# Fitting a nanobody to an Mth938 domain-containing protein

How does a binder grip a surface where aromatic rings lie among charged and polar groups? Covering a ring can be favorable, but a polar group stripped of water needs a new partner. This site on the Mth938 domain-containing protein from Neognathae poses that problem across loops, strands and helices.

The target sequence is: MSSPEIASLSWGQMKVKGCSTTYKDCKVWPGGSRTWDWRETGTNHSPGVQPADLEEVVKKGVKTLVIGRGMSEALQVPQSTVDYLKRNGIDVLVLQTEKAVAEYNALAARGVQVGGVFHSTC

The starting nanobody is: ELQLVESGGGLVQAGGSLTVSCAASGFDDSKSDQGWSRQAPGKERELVAYIDDNGKKKYEDTVKGRFTISRDNAKNTLYLQMNSLKPEDTAMYYCARAGEDSPGGIYWGQGTQVTVSG

Backbone model:
Amino acid sequence: MSSPEIASLSWGQMKVKGCSTTYKDCKVWPGGSRTWDWRETGTNHSPGVQPADLEEVVKKGVKTLVIGRGMSEALQVPQSTVDYLKRNGIDVLVLQTEKAVAEYNALAARGVQVGGVFHSTC
Amino acid sequence: ELQLVESGGGLVQAGGSLTVSCAASGFDDSKSDQGWSRQAPGKERELVAYIDDNGKKKYEDTVKGRFTISRDNAKNTLYLQMNSLKPEDTAMYYCARAGEDSPGGIYWGQGTQVTVSG
């Protein structure tokens, strides 16, 4: 399964190539994508992204996981979440969402098993 | 039903001021990301300003110092105060609001036209 290209990003809108859904917050993995619904885990901008938000993507067997922490970098990514990924042998990139999408697409184009979670508002 | 209704657009001379408003209905007005975008004729929609759920504000570089985003949670209304208007600020202005309490995307208003004549 290949990692799908993120076809577009603007504030509050993301599109994944081959998918008709327009996302605000998005999870992607090799072969799929879906809405990243913060209500499922109770996530807020602070203290930020939890291991529970990433578990679904991690279980898809990704080698690299990209976290887009918002257009203004308002979404926190605590060290405990980074450590969770490292313990699972996953390379992590935590970036402003425009840069995160660019890096994700570059890795996907090279055939890397890359996943990501992206926050497209603040 | 969830609605965003922009108002306050109009024709203004260069150097003038204008405030646009966005009244929200049907939203929980606690802690959501909100913003203003604009689209000039023949151009892509571009972000103007936003305010996050903690109240942190950010502005597009060409409006910084001239525009101020604010919100009134009691009135469930988002504002954009535009000072020192220039012809290049002419655009349809859209408000947007994300609901952090429910799944899914972002709501856009229908827009309000701002025209700055020289």

Residues are numbered sequentially along each chain, not by an antibody scheme. The structures are computed, as is every verdict on whether a replacement strengthens, weakens or maintains binding; nothing is measured. Each round modifies the best design so far, called the reference, and is compared with it.

## Round 1

What happens with Y50M in CDR2 and I106Y in CDR3? The pair is predicted to bind more weakly. One position loses an aromatic ring and the other gains one, but neither this variant nor the starting design can be placed reliably on the target, so contacts offer no explanation.

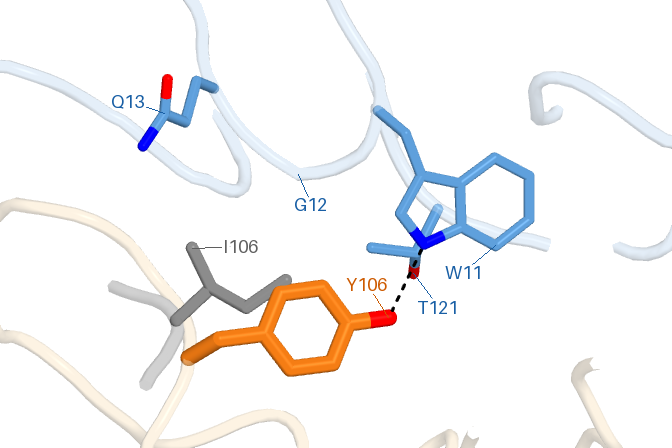
I106Y is shown with the old side chain in gray, the new one in orange, and target Trp11, Gly12, Gln13 and Thr121 in blue. Throughout, dashed lines are the polar contacts of just the one model drawn; the text follows the consensus of the predictions, so the two can differ.

## Round 2

How does D33A in CDR1 fare? It ranks lower. Alanine removes the binder's carboxylate here, which suggests that the group is useful, though the binding geometry remains uncertain.

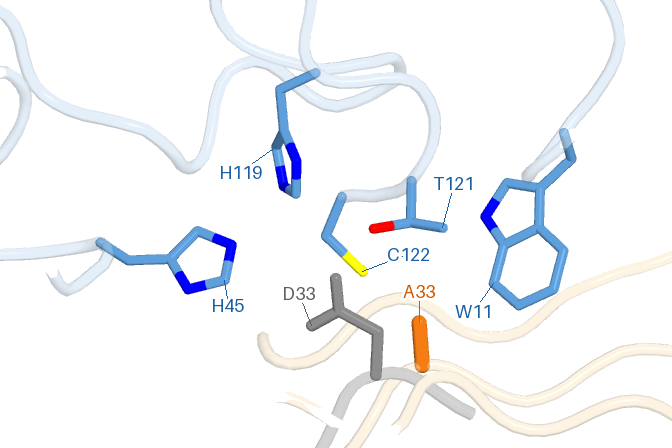
D33A appears with target Trp11, His45, Thr121 and Cys122.

## Round 3

What about D33L together with Y50I? This is a poorer predicted binder. Both positions become branched hydrocarbons, and without a dependable model of the complex or a separate test of each, the cause stays open.

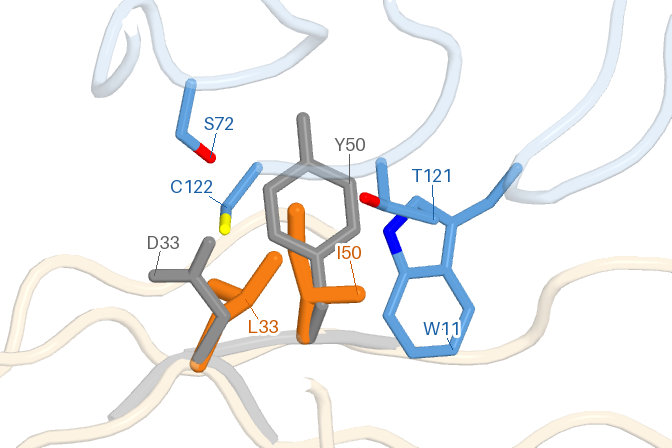
D33L and Y50I are shown with target Trp11, Ser72, Thr121 and Cys122, the old binder overlaid on the new pose.

## Round 4

What does E100W do in CDR3? Predicted binding stays about the same, so the starting design remains the reference. Trading an acid for a large aromatic ring leaves the nanobody's placement unresolved.

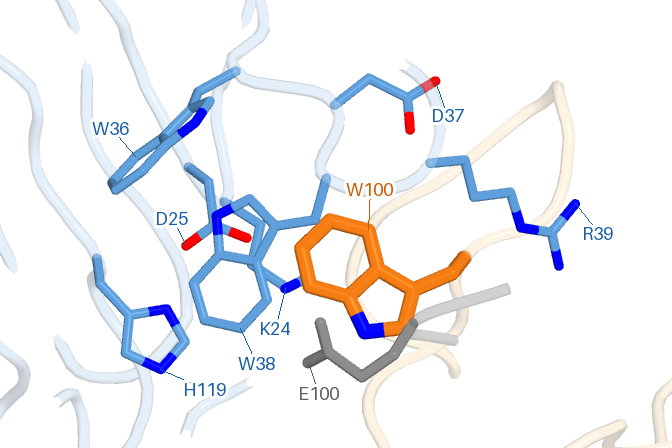
E100W is drawn with target residues including Lys24, Asp37, Trp38 and Arg39.

## Round 5

Does G104Q in CDR3 make a difference? It ranks about level with the reference and is not kept. A flexible glycine gains a polar side chain, yet no clear binding arrangement emerges.

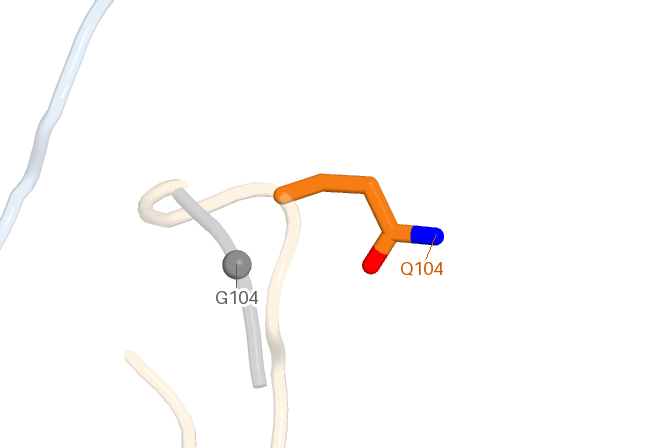
G104Q is shown with no target residue near enough to draw.

## Round 6

What follows from D33R? The variant is expected to be a weaker binder. A short acid becomes a long, positively charged side chain, again with no trustworthy contacts to interpret.

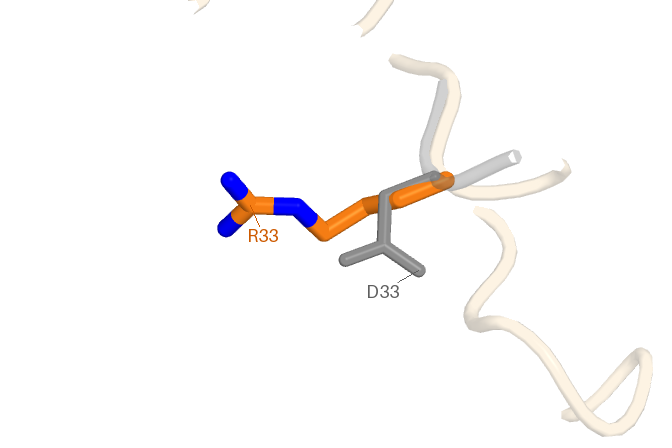
D33R appears with the old binder overlaid on the new pose and no target residue within drawing range.

## Round 7

How does E100L compare? It is predicted to bind better and becomes the reference. The nanobody now has a credible placement, although its Leu100 makes no consistent contact with the target, so direct contacts do not explain the gain. Tryptophan removes the same charge without benefit, which suggests that size or shape also matters.

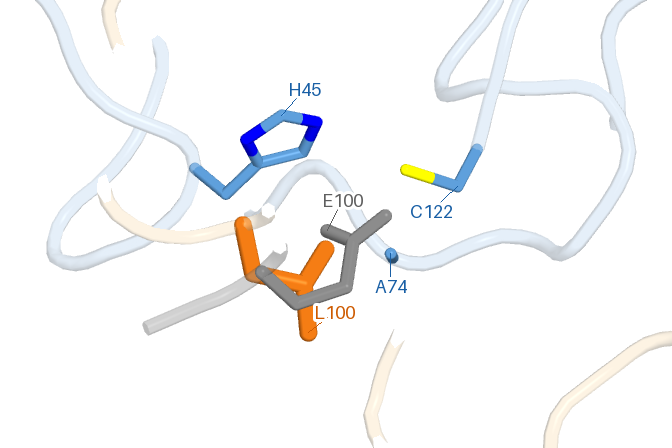
E100L is shown with target His45, Ala74 and Cys122, the old binder overlaid on the new pose.

## Round 8

What is the effect of D33T? The design is predicted to bind worse. In the reference, binder Asp33 rests against target Cys122; with threonine, the whole placement becomes uncertain. Being small and polar is apparently not enough here.

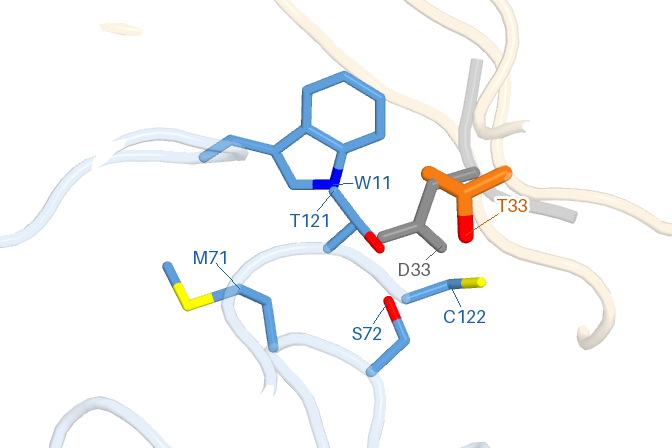
D33T appears with target Trp11, Met71, Ser72, Thr121 and Cys122.

## Round 9

What if D33V is combined with A98V in CDR3? The combination ranks lower. Beforehand, binder Asp33 meets target Cys122 and binder Ala98 grazes target Thr121; afterwards, no reliable arrangement remains. The earlier results at position 33 make the lost aspartate a plausible cause, but the extra bulk at 98 may contribute.

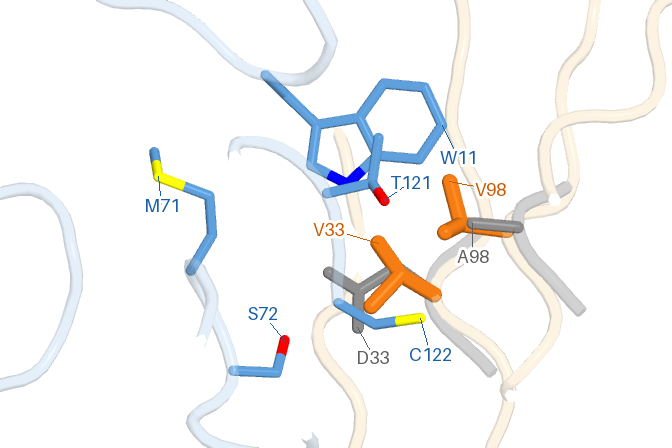
D33V and A98V are superimposed on the earlier design's pose, with target Trp11, Ser72, Thr121 and Cys122.

## Round 10

Where does G105E in CDR3 lead? It gives a better predicted binder and is carried forward. Binder Gly105 only brushes target Lys24, whereas Glu105 lightly touches target Arg39, and the nanobody shifts on the surface. Attraction between the opposite charges may help, but with so faint a contact the repositioning could matter as much.

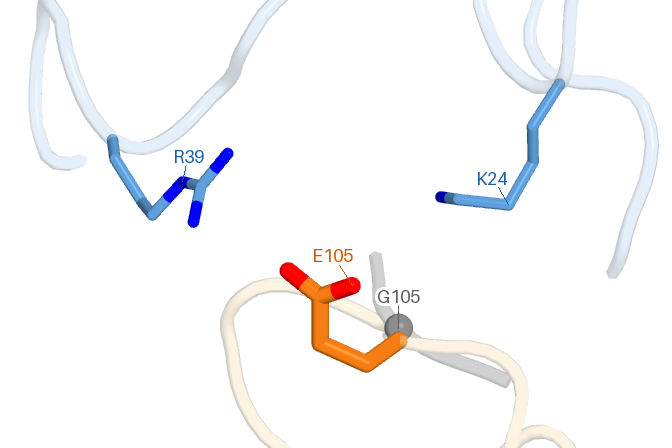
G105E is drawn with target Lys24 and Arg39.

## Round 11

How do Y50K and L100F fare together? They are predicted to bind far more weakly. In the reference, binder Tyr50 lies against target Trp11, while binder Leu100 now contacts target His45 and Cys122, with a backbone hydrogen bond to His45. The variant has no dependable placement. Lysine may be a poor neighbor for the tryptophan, or phenylalanine may not fit where leucine does; this round cannot separate the two.

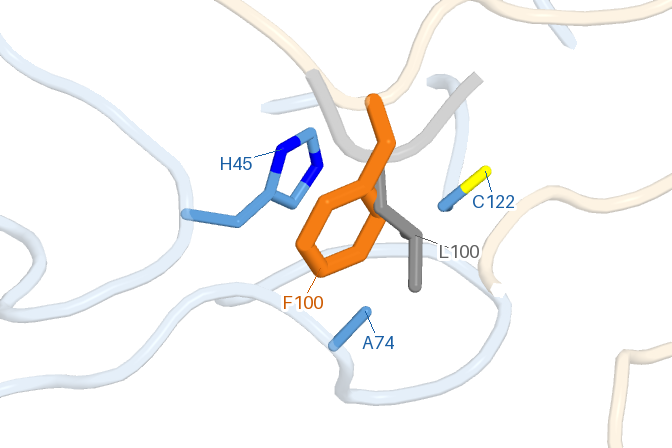
L100F appears with target His45, Ala74 and Cys122.

## Round 12

What comes of P103Y in CDR3? The design is predicted to bind far more tightly and becomes the reference. Binder Pro103 leans only on target Arg39, but Tyr103 spreads across target Trp38, Arg39, Gly42 and Asn44 and makes a backbone hydrogen bond to Asn44.

Elsewhere, binder Arg45 gains a backbone hydrogen bond to target Gln13, and binder Glu105 forms a salt bridge with target Arg39. The broad ring probably helps by covering more surface, and release from proline's rigidity may let the loop settle.

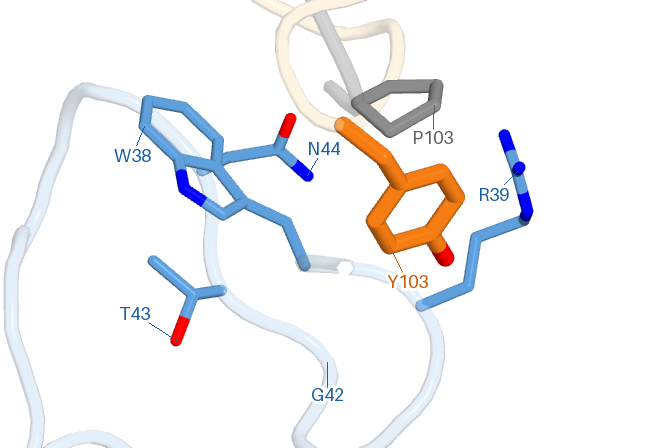
P103Y is shown with target Trp38, Arg39, Gly42, Thr43 and Asn44.

## Round 13

What does Y103F change? Predicted binding is essentially unchanged, and Tyr103 stays. Phenylalanine touches the same target residues and keeps the backbone hydrogen bond to Asn44. The ring therefore seems to do the work, with little contribution from tyrosine's hydroxyl.

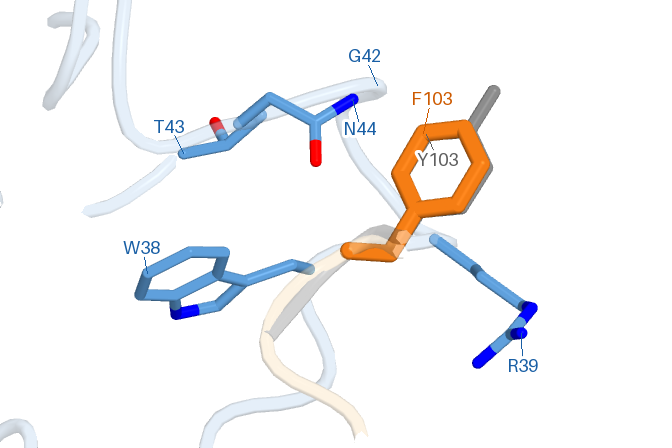
Y103F is drawn with target Trp38, Arg39, Gly42, Thr43 and Asn44.

## Round 14

How does the design respond to I106D? It is expected to be a much weaker binder. Binder Ile106 nestles against target Trp11, Lys24 and Thr121, while the aspartate variant cannot be positioned with confidence. The replacement likely removes nonpolar packing and puts a charge where shedding water is costly.

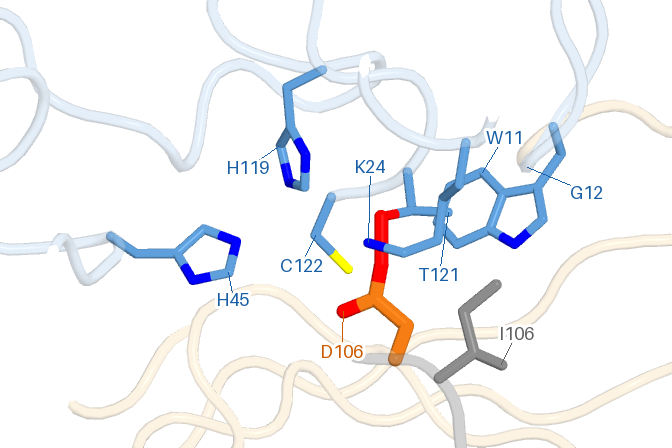
I106D appears with target residues including Trp11, Lys24 and Thr121.

## Round 15

What happens when L100Q accompanies G104A? The pair ranks far lower. Binder Leu100 sits against target His45, whereas Gln100 only skims target Trp38, Asn44 and His45. Binder Gly104 has a backbone hydrogen bond to target Lys24, but Ala104 rests on target Asp37 instead.

The nanobody also moves. Its Asp33 exchanges hydrogen bonds to target Trp11 and Ser72 for ones to Thr121 and the Cys122 backbone, and its Glu44 loses a salt bridge with target Lys15. The new contacts apparently fail to compensate, and either replacement could be responsible.

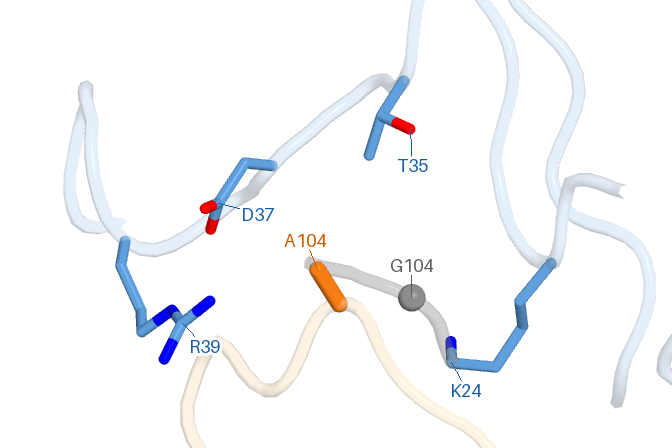
G104A is shown with target Lys24, Thr35, Asp37 and Arg39, the old binder overlaid on the new pose.

## Round 16

What do Q34M in CDR1 and S102N in CDR3 bring? The variant is predicted to bind more tightly, and both are kept. Binder residue 34 has no lasting target contact in either form. Binder Ser102 makes a backbone hydrogen bond to target Asn44, while Asn102 hydrogen-bonds to target Arg39. Binder Glu105 also comes near target Asp37, a potentially repulsive pairing. The gain could reflect the new hydrogen bond, an effect of methionine within the nanobody, or both.

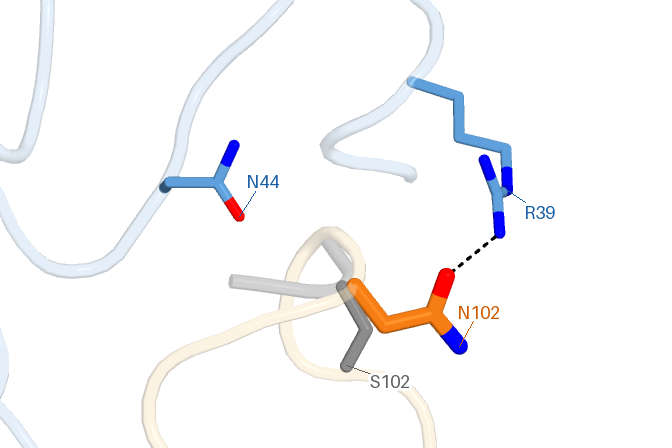
S102N is drawn with target Arg39 and Asn44.

## Which design ranks highest?

The round 16 design, carrying Q34M, E100L, S102N, P103Y and G105E, is predicted to bind far better than the start, and its interface is modelled with confidence.

Its sequence is: ELQLVESGGGLVQAGGSLTVSCAASGFDDSKSDMGWSRQAPGKERELVAYIDDNGKKKYEDTVKGRFTISRDNAKNTLYLQMNSLKPEDTAMYYCARAGLDNYGEIYWGQGTQVTVSG

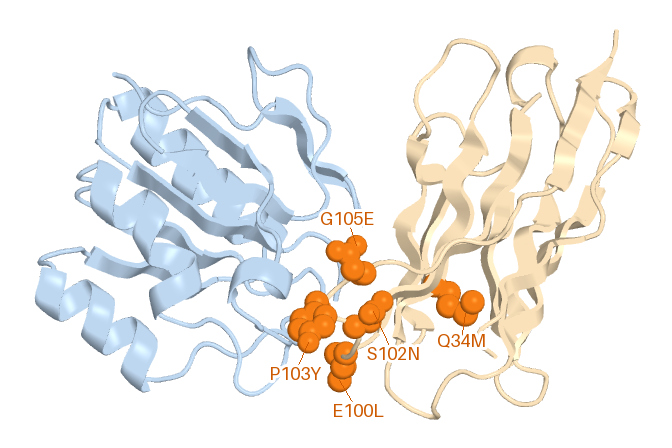
The whole final complex is shown with the target in pale blue, the binder in pale orange, and side chains that differ from the start as orange spheres.

## What does this target want from a binder?

The predictions favor nonpolar cover for target Trp11, supplied by binder Leu47, Tyr50, Ala96, Ala98 and Ile106. They also favor an aromatic ring, tyrosine or phenylalanine, at binder position 103 against target Trp38, Arg39, Gly42 and Asn44, and leucine at binder position 100 beside target His45.

Polar contacts complete the modelled interface. Binder Asp33 hydrogen-bonds to target Trp11 and touches Cys122, and every variant replacing it ranks lower. Binder Glu44 and Lys58 form salt bridges with target Lys15 and Glu98, respectively, though neither is tested by replacement. Binder Asn102 hydrogen-bonds to target Arg39, and binder Gly104 to target Lys24. Glutamate is preferred to glycine at binder position 105, despite ending up near another acid.

The predictions argue against replacing Asp33 or putting an acid at position 106. The pairs Y50K with L100F and L100Q with G104A are also best avoided, although their large predicted losses cannot be assigned to a single replacement.